# Side-chain requirements of a minibinder against D-lactate dehydratase

The target was D-lactate dehydratase from leotiomyceta.

Target sequence: MFDLVQDKDSLKLIEEFYKAGKTVAAVCHGPVVFVNVTVDGKPLLEGRRATGFSNAEEDAVGLTEVMPVLLEDEVKRVGGNYVKAEQLWKEMVVVDGQIITGQNPASAQGVGVALATAVG

Starting binder sequence: NRRRRRRLARLLLRILRRLRRARRPGYHHYRDEDGDITVHVVVRPHDNARVRHVHAIIPVTVGGAEPDALMIVDFFFPRRHRHQ

Here is the predicted structure of the unmutated complex.
Amino acid sequence: MFDLVQDKDSLKLIEEFYKAGKTVAAVCHGPVVFVNVTVDGKPLLEGRRATGFSNAEEDAVGLTEVMPVLLEDEVKRVGGNYVKAEQLWKEMVVVDGQIITGQNPASAQGVGVALATAVG
Amino acid sequence: NRRRRRRLARLLLRILRRLRRARRPGYHHYRDEDGDITVHVVVRPHDNARVRHVHAIIPVTVGGAEPDALMIVDFFFPRRHRHQ
């Protein structure tokens, strides 16, 4: 988690793909990398629907106390519209233009399908 | 092309399943049957005393020379003495 939040290579790569009109997708904790991406001075996720590993899911796996930030909170902090499934571990895939996010491991197939649709 | 989309989706799911078990850094190259789809996977595991972390950067190319999409995957698994 720490390395992702501060990984300049991943941040730069996401910005480059997004500016080129290309799809960017992330699963589970991967959306935390999107939180710190800016495009033309604005947070990438501002005003966007997105998901990621929920606070309740962090609690359920015992990660809350060891994570530097909580992804659900971070999406909201940057002005994103965080979306999650009604029940833990249920599939939730959000597509908002070029941005595809999946909440948890159960969402991995759905993210793959959404990405395949976007590039096909 | 519905058939191509299904192949890509299955390939990505297979990659994601393998990443849950990844323990070493790696670079992998996948192509579909027709060579029309190329997926690169850069795996960067980073473990510490409290968590096992798998980070993967996955550029996806369909039909061309340059990637058309990027997928970022992160899995965190807590480390516990009672679980193997």

All structures and changes in binding were computational predictions, and none was measured in the laboratory.

## Strand 3 and its neighbours

Round 1 changed I to T at position 57 in binder strand 3, where isoleucine had grazed target S10 and L13. Predicted binding was about the same, and the starting sequence remained the working design. Threonine made no lasting contact, suggesting that these glancing interactions mattered little.

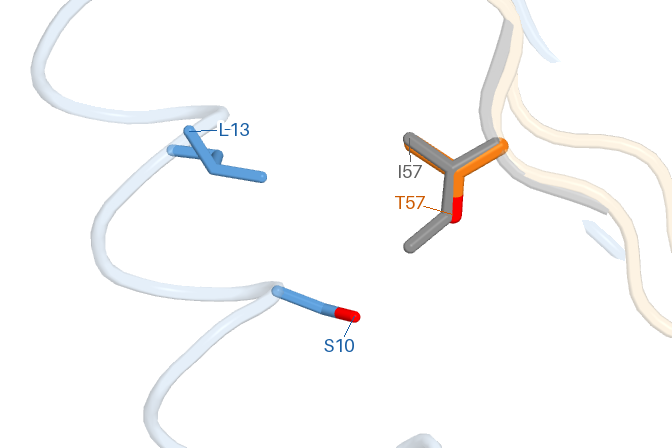
I to T at position 57 near target S10 and L13, with the old side chain gray, the new one orange and target residues blue. In every panel, a dashed line is a polar contact in that particular model; only those that persist from model to model count as bonds in the text.

Round 2 combined L to A at position 12, R to G at position 50 and A to L at position 69. In helix 1, L12 had rested on target G112 and L115; loop residue R50 had met target V66; and A69 in strand 4 had touched target T23 and L115. The variant was expected to be a weaker binder and was dropped. A12 only brushed target A108, G50 lost contact, and L69 additionally reached target V119 as the binder shifted. Removing bulk from the helix while adding it to the strand may have disturbed the fit around target L115.

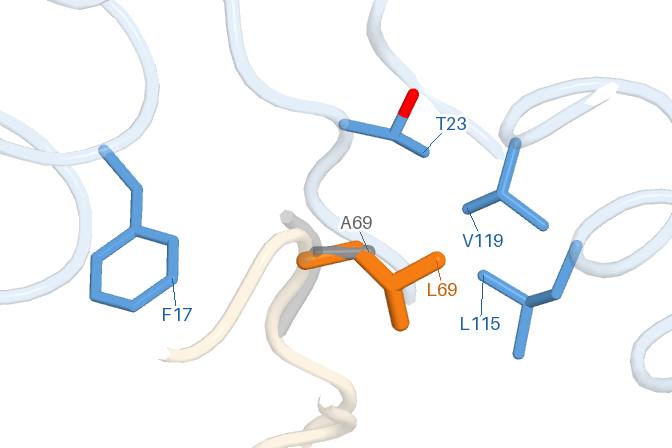
A to L at position 69, with target F17, T23, L115 and V119.

Round 3 introduced R to F at position 20, H to W at position 53, H to D at position 55 and D to Y at position 68. Helical R20 had skimmed target P105, both strand 3 histidines had lain against target L4, and D68 in strand 4 had met target V119. A much weaker binder was predicted, and the set was discarded. F20 settled on target P105 and W53 on target F2, while D55 and Y68 kept their partners. These contacts did not explain the loss, although D55 may have been repelled by target D3.

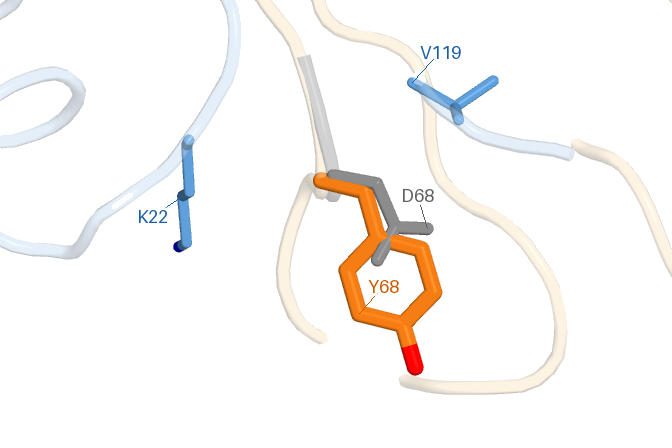
D to Y at position 68, with target K22 and V119.

## Strand 4 and the preceding loop

Round 4 made three mutations: H to R at position 53, M to L at position 71 and F to I at position 76. H53 had touched target L4; along strand 4, M71 had contacted target A25 and L115, and F76 target M1, H29, L63 and M67. The result was expected to be a stronger binder and became the working design. R53 had no stable partner, L71 kept the methionine's contacts, and I76 gave up only target M1. Compact aliphatic side chains may have seated the strand better, but no mutation could be credited individually.

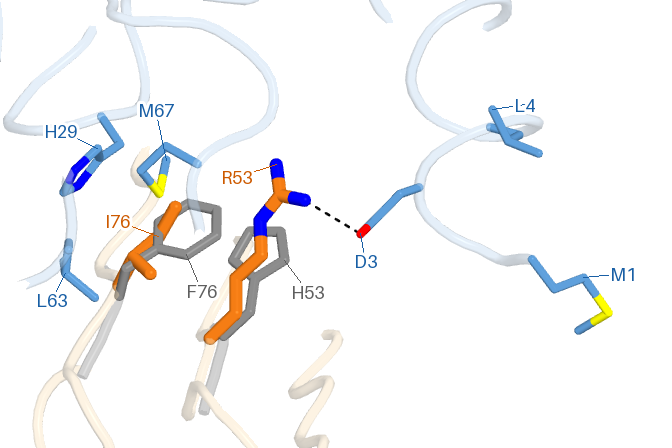
F to I at position 76 and H to R at position 53, with target M1, D3, L4, H29, L63 and M67.

Round 5 changed I to H at position 76, where isoleucine had met target H29, L63 and M67. Expected binding hardly moved, so isoleucine stayed. Histidine retained target H29 and M67, while binder V51 took up target L63, perhaps compensating.

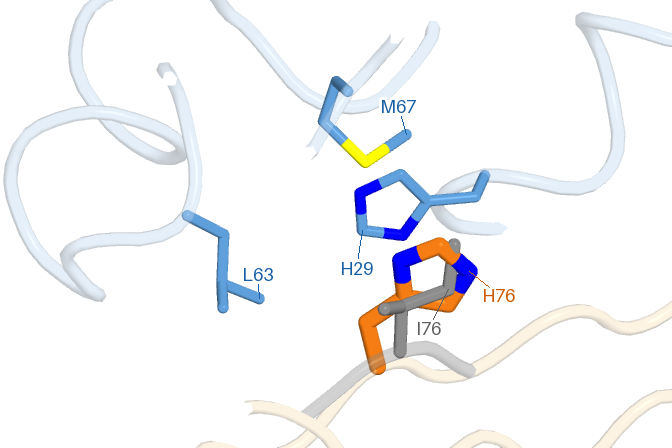
I to H at position 76, with target H29, L63 and M67.

Round 6 changed P to E at position 67, a loop residue that had leaned on target F17 and formed a backbone hydrogen bond to target K22. The variant was expected to bind about as well and was not kept. Glutamate preserved both interactions and added target F2, implying that neither depended on proline.

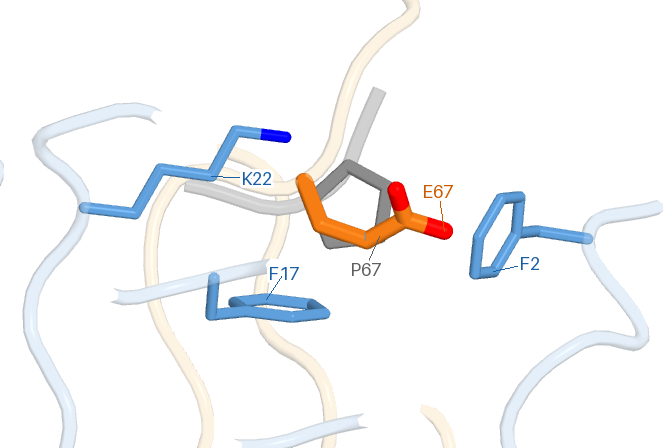
P to E at position 67, with target F2, F17 and K22.

## Helix 1 and the sheet beside it

Round 7 changed L to N at position 13, where the helical leucine had lain against target Q109. This was expected to give a stronger binder and was carried forward. Asparagine kept the same partner, and binder D68 gained a backbone hydrogen bond with target T23. A small amide plausibly suited the polar glutamine better than leucine had, although no hydrogen bond appeared between them.

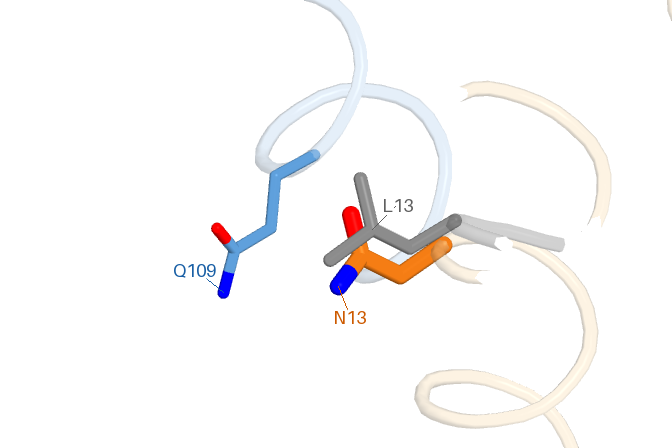
L to N at position 13, with target Q109.

Round 8 brought together E to L at position 66, A to L at position 69 and I to S at position 76. Loop residue E66 had grazed target K22, A69 had met target T23 and L115, and I76 had covered target H29, L63 and M67. Expected to be a much weaker binder, the variant was set aside. L66 found no stable partner, and S76 held only target H29. As in round 2, L69 reached target V119 while binder V60 and D68 lost target L115 and V119, respectively. Crowding at 69 and lost hydrophobic packing at 76 were both plausible causes.

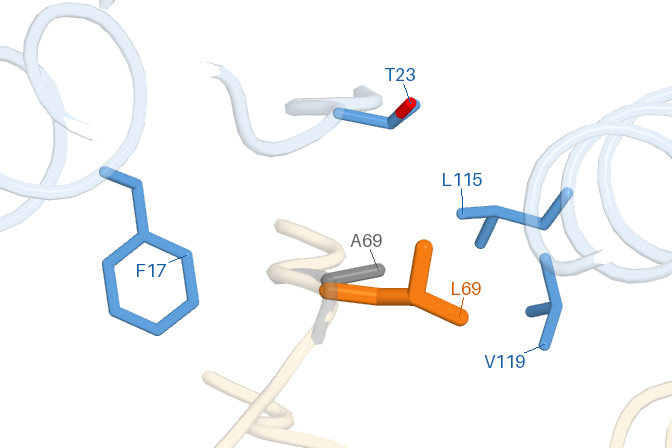
A to L at position 69, with target F17, T23, L115 and V119.

Round 9 changed R to Q at position 20, where arginine now rested on target P105. No appreciable change in binding was predicted, and arginine was retained. Glutamine only brushed target P105 and A108, so close packing here seemed dispensable.

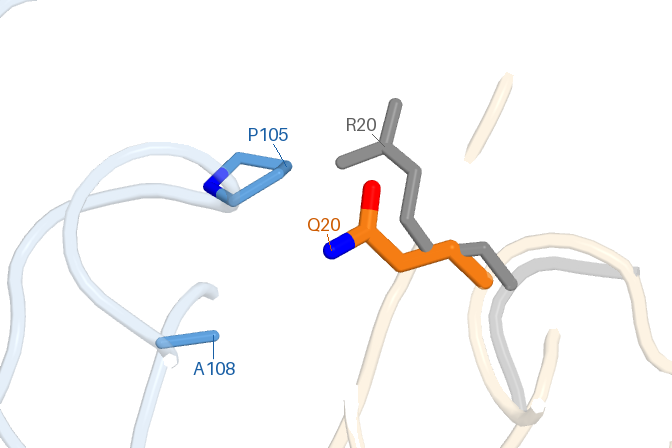
R to Q at position 20, with target P105 and A108.

Round 10 comprised A to D at position 9, L to S at position 12 and V to M at position 51. On the helix, A9 had touched target V113, and L12 target G112 and L115; V51 in strand 3 had skimmed target L63 and V66. The design was expected to be a much weaker binder and was dropped. D9 remained against target V113, S12 scarcely reached target G112, and M51 met target F2 and V66. Polar side chains probably suited the hydrophobic face of the target helix poorly, though their effects were not isolated.

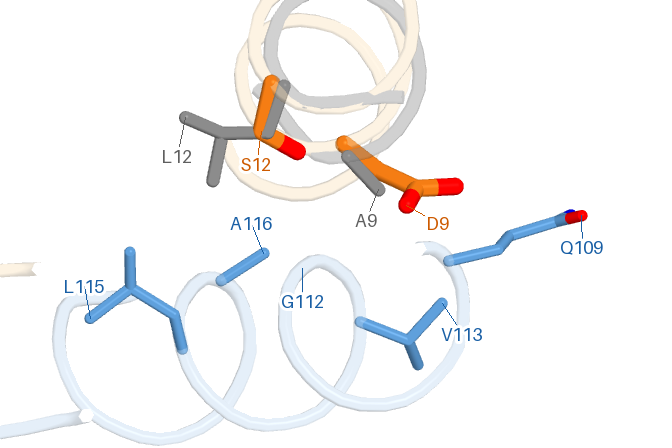
A to D at position 9 and L to S at position 12, with target Q109, G112, V113, L115 and A116.

Round 11 applied L to I at position 12, N to H at position 13 and I to P at position 57. L12 had contacted target G112 and L115, N13 had met target Q109, and I57 had grazed target S10. A weaker binder was expected, leaving the working design unchanged. I12 kept its partners, H13 added target A108, and P57 brushed target S10 and L13. Binder R5 and F75 lost target T117 and P105, respectively. Proline in a strand, or a β-branched residue in a helix, may have strained the backbone.

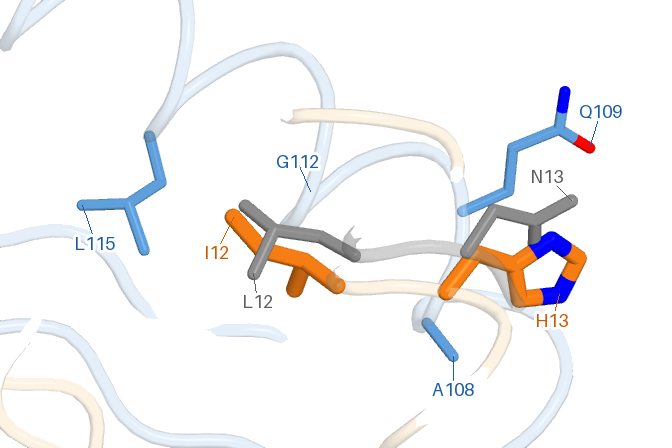
L to I at position 12 and N to H at position 13, with target A108, Q109, G112 and L115.

## The sheet near the target's N-terminus and H29 loop

Round 12 joined R to H at position 21, V to F at position 43, H to Q at position 55 and V to A at position 73. Of the old residues, only V73 in strand 4 had a stable partner, target V27. The combination was expected to be a stronger binder and became the working design. Q55 hydrogen-bonded to target D3 and the backbone of target L4, and lay against target L4 and V5. Helical H21 made no lasting contact, F43 in strand 2 brushed target L4, and A73 grazed target V5 and V27. The glutamine offered a likely explanation, but the four mutations were assessed together.

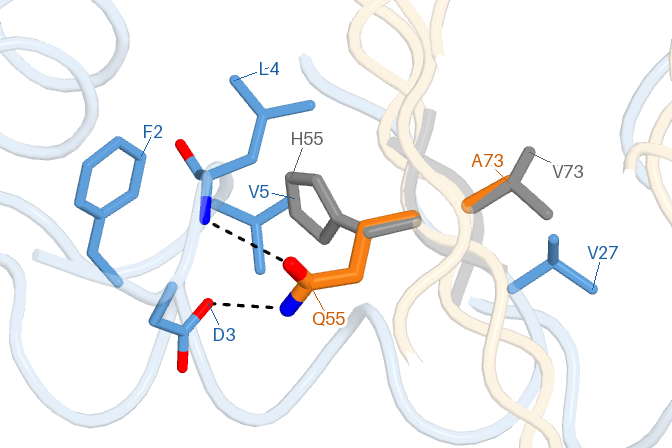
H to Q at position 55 and V to A at position 73, with target F2, D3, L4, V5 and V27.

Round 13 altered strand 4 with D to Y at position 74, I to H at position 76 and P to I at position 78. D74 had touched target H29 and paired with its backbone, I76 had met target H29 and M67, and P78 target V61 and L63. The variant was predicted to be a weaker binder and was discarded. Y74 added target D3, V5 and V32, hydrogen-bonding to the first; H76 added target L63; and I78 exchanged target V61 for G62. However, binder L71 and F75 lost target L115 and V27, respectively, suggesting that added bulk had unsettled the strand.

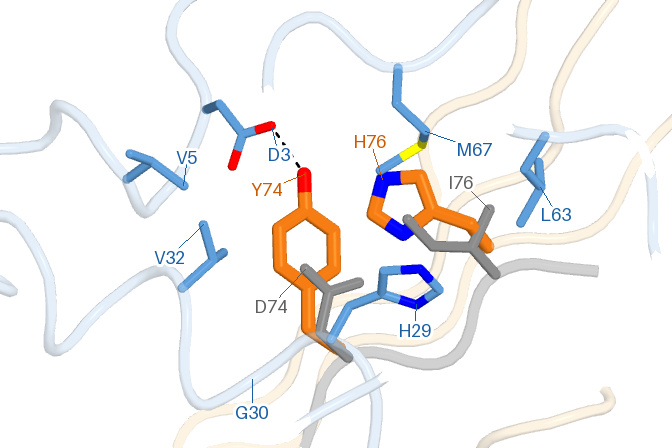
D to Y at position 74 and I to H at position 76, with target D3, V5, H29, G30, V32, L63 and M67.

Round 14 combined R to E at position 4, R to Q at position 5, I to L at position 57 and D to Q at position 74. In the helix, R4 had grazed target G120, and R5 had covered target A116, T117 and G120; I57 had met target L4, and D74 target H29. Binding was expected to be weaker, and none was kept. Both helix residues lost target G120, L57 moved to target L13, and Q74 added a hydrogen bond to the backbone of target H29. Reduced positive charge or looser packing at binder F75 and P78 may have outweighed that bond.

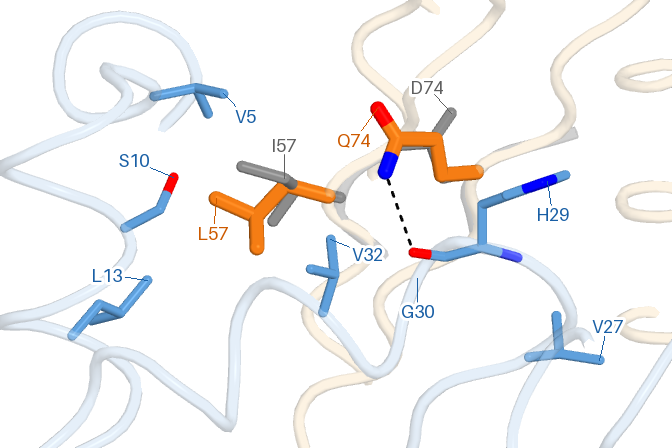
D to Q at position 74 and I to L at position 57, with target V5, S10, L13, V27, H29, G30 and V32.

Round 15 tested I to L at position 57 alone, where isoleucine had rested on target L4. A comparable binder was expected, and isoleucine stayed. Leucine kept that contact, suggesting that the previous loss had involved the other mutations.

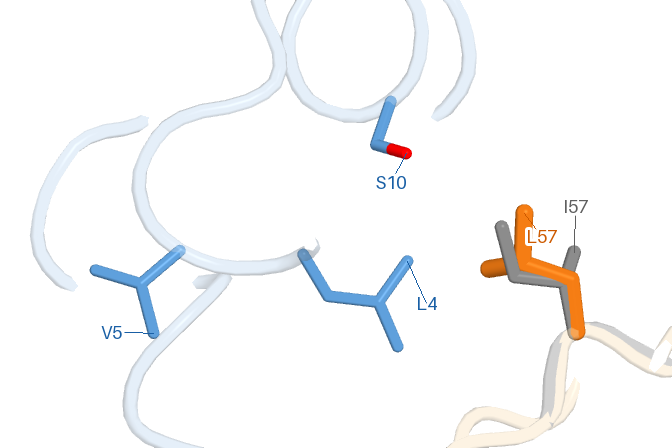
I to L at position 57, with target L4, V5 and S10.

Round 16 changed Q to G at position 55, where glutamine had engaged target D3, L4 and V5. The glycine variant was expected to be a weaker binder and was rejected. It merely brushed target L4, and the hydrogen bonds disappeared. This single mutation supported a role for the amide in holding the target's N-terminal loop, although glycine may also have loosened the strand.

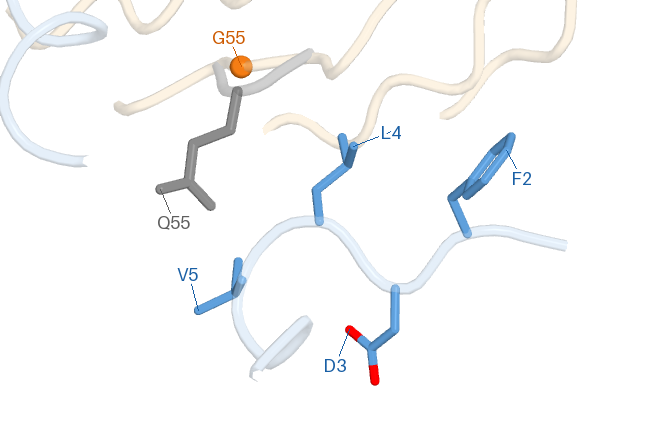
Q to G at position 55, with target F2, D3, L4 and V5.

Round 17 changed P to R at position 59, a strand 3 site without a stable target partner. Predicted binding stayed level, and proline was retained. Arginine only grazed target L13, and gains and losses elsewhere apparently balanced.

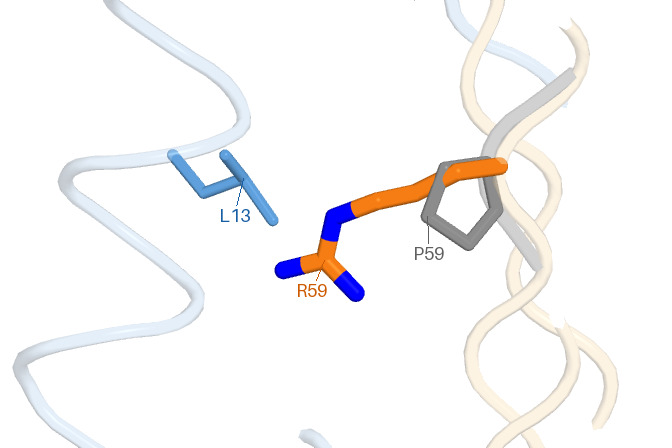
P to R at position 59, with target L13.

Round 18 changed N to T at position 48 in strand 2, where asparagine had made no lasting target contact. The variant was expected to be neither stronger nor weaker and was not adopted. Threonine also found no partner, probably because the site lay outside the interface.

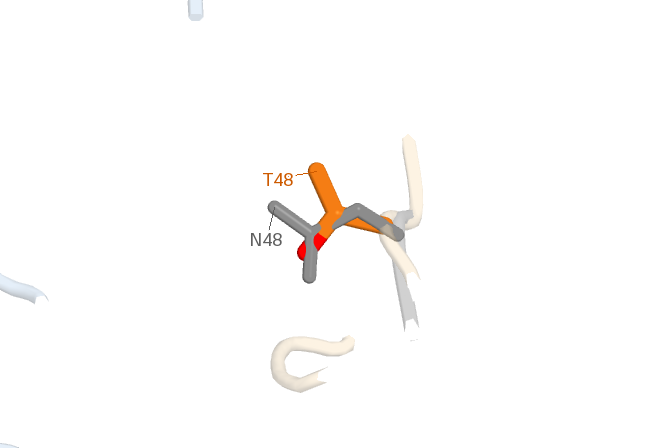
N to T at position 48, with no target residue close enough to draw.

## The interface as a whole

The best design emerged in round 12 and carried the mutations of rounds 4, 7 and 12. It was expected to be a much stronger binder than the start, and its interface was modelled with confidence.

Final binder sequence: NRRRRRRLARLLNRILRRLRHARRPGYHHYRDEDGDITVHVVFRPHDNARVRRVQAIIPVTVGGAEPDALLIADFIFPRRHRHQ

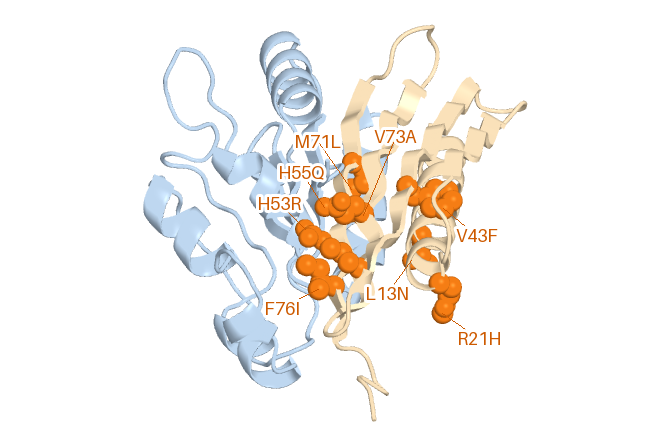
The final complex, with the target pale blue, the binder pale orange and side chains differing from the start as orange spheres.

The predictions favored a binder whose strand 4 paired its backbone with target T23, A25, V27 and H29 through positions 68, 70, 72 and 74. Hydrophobic L70, L71, I72 and F75 packed along this seam, and position 76 accepted isoleucine or histidine, both large enough to reach target M67. On helix 1, the favored pattern was alanine at 9 against target V113, leucine at 12 against target G112 and L115, and asparagine at 13 beside target Q109. Glutamine at 55 held the target's N-terminal loop, where R53 also formed a salt bridge with target D3 in the final model. Positions 20, 48, 57, 59 and 67 tolerated the single mutations tried.

The predictions disfavored glycine at 55. Less certainly, because the evidence came from combined mutations, they also argued against replacing binder L12 or D74, placing aspartate at 9 or 55, enlarging binder A69, or shrinking position 76 to serine.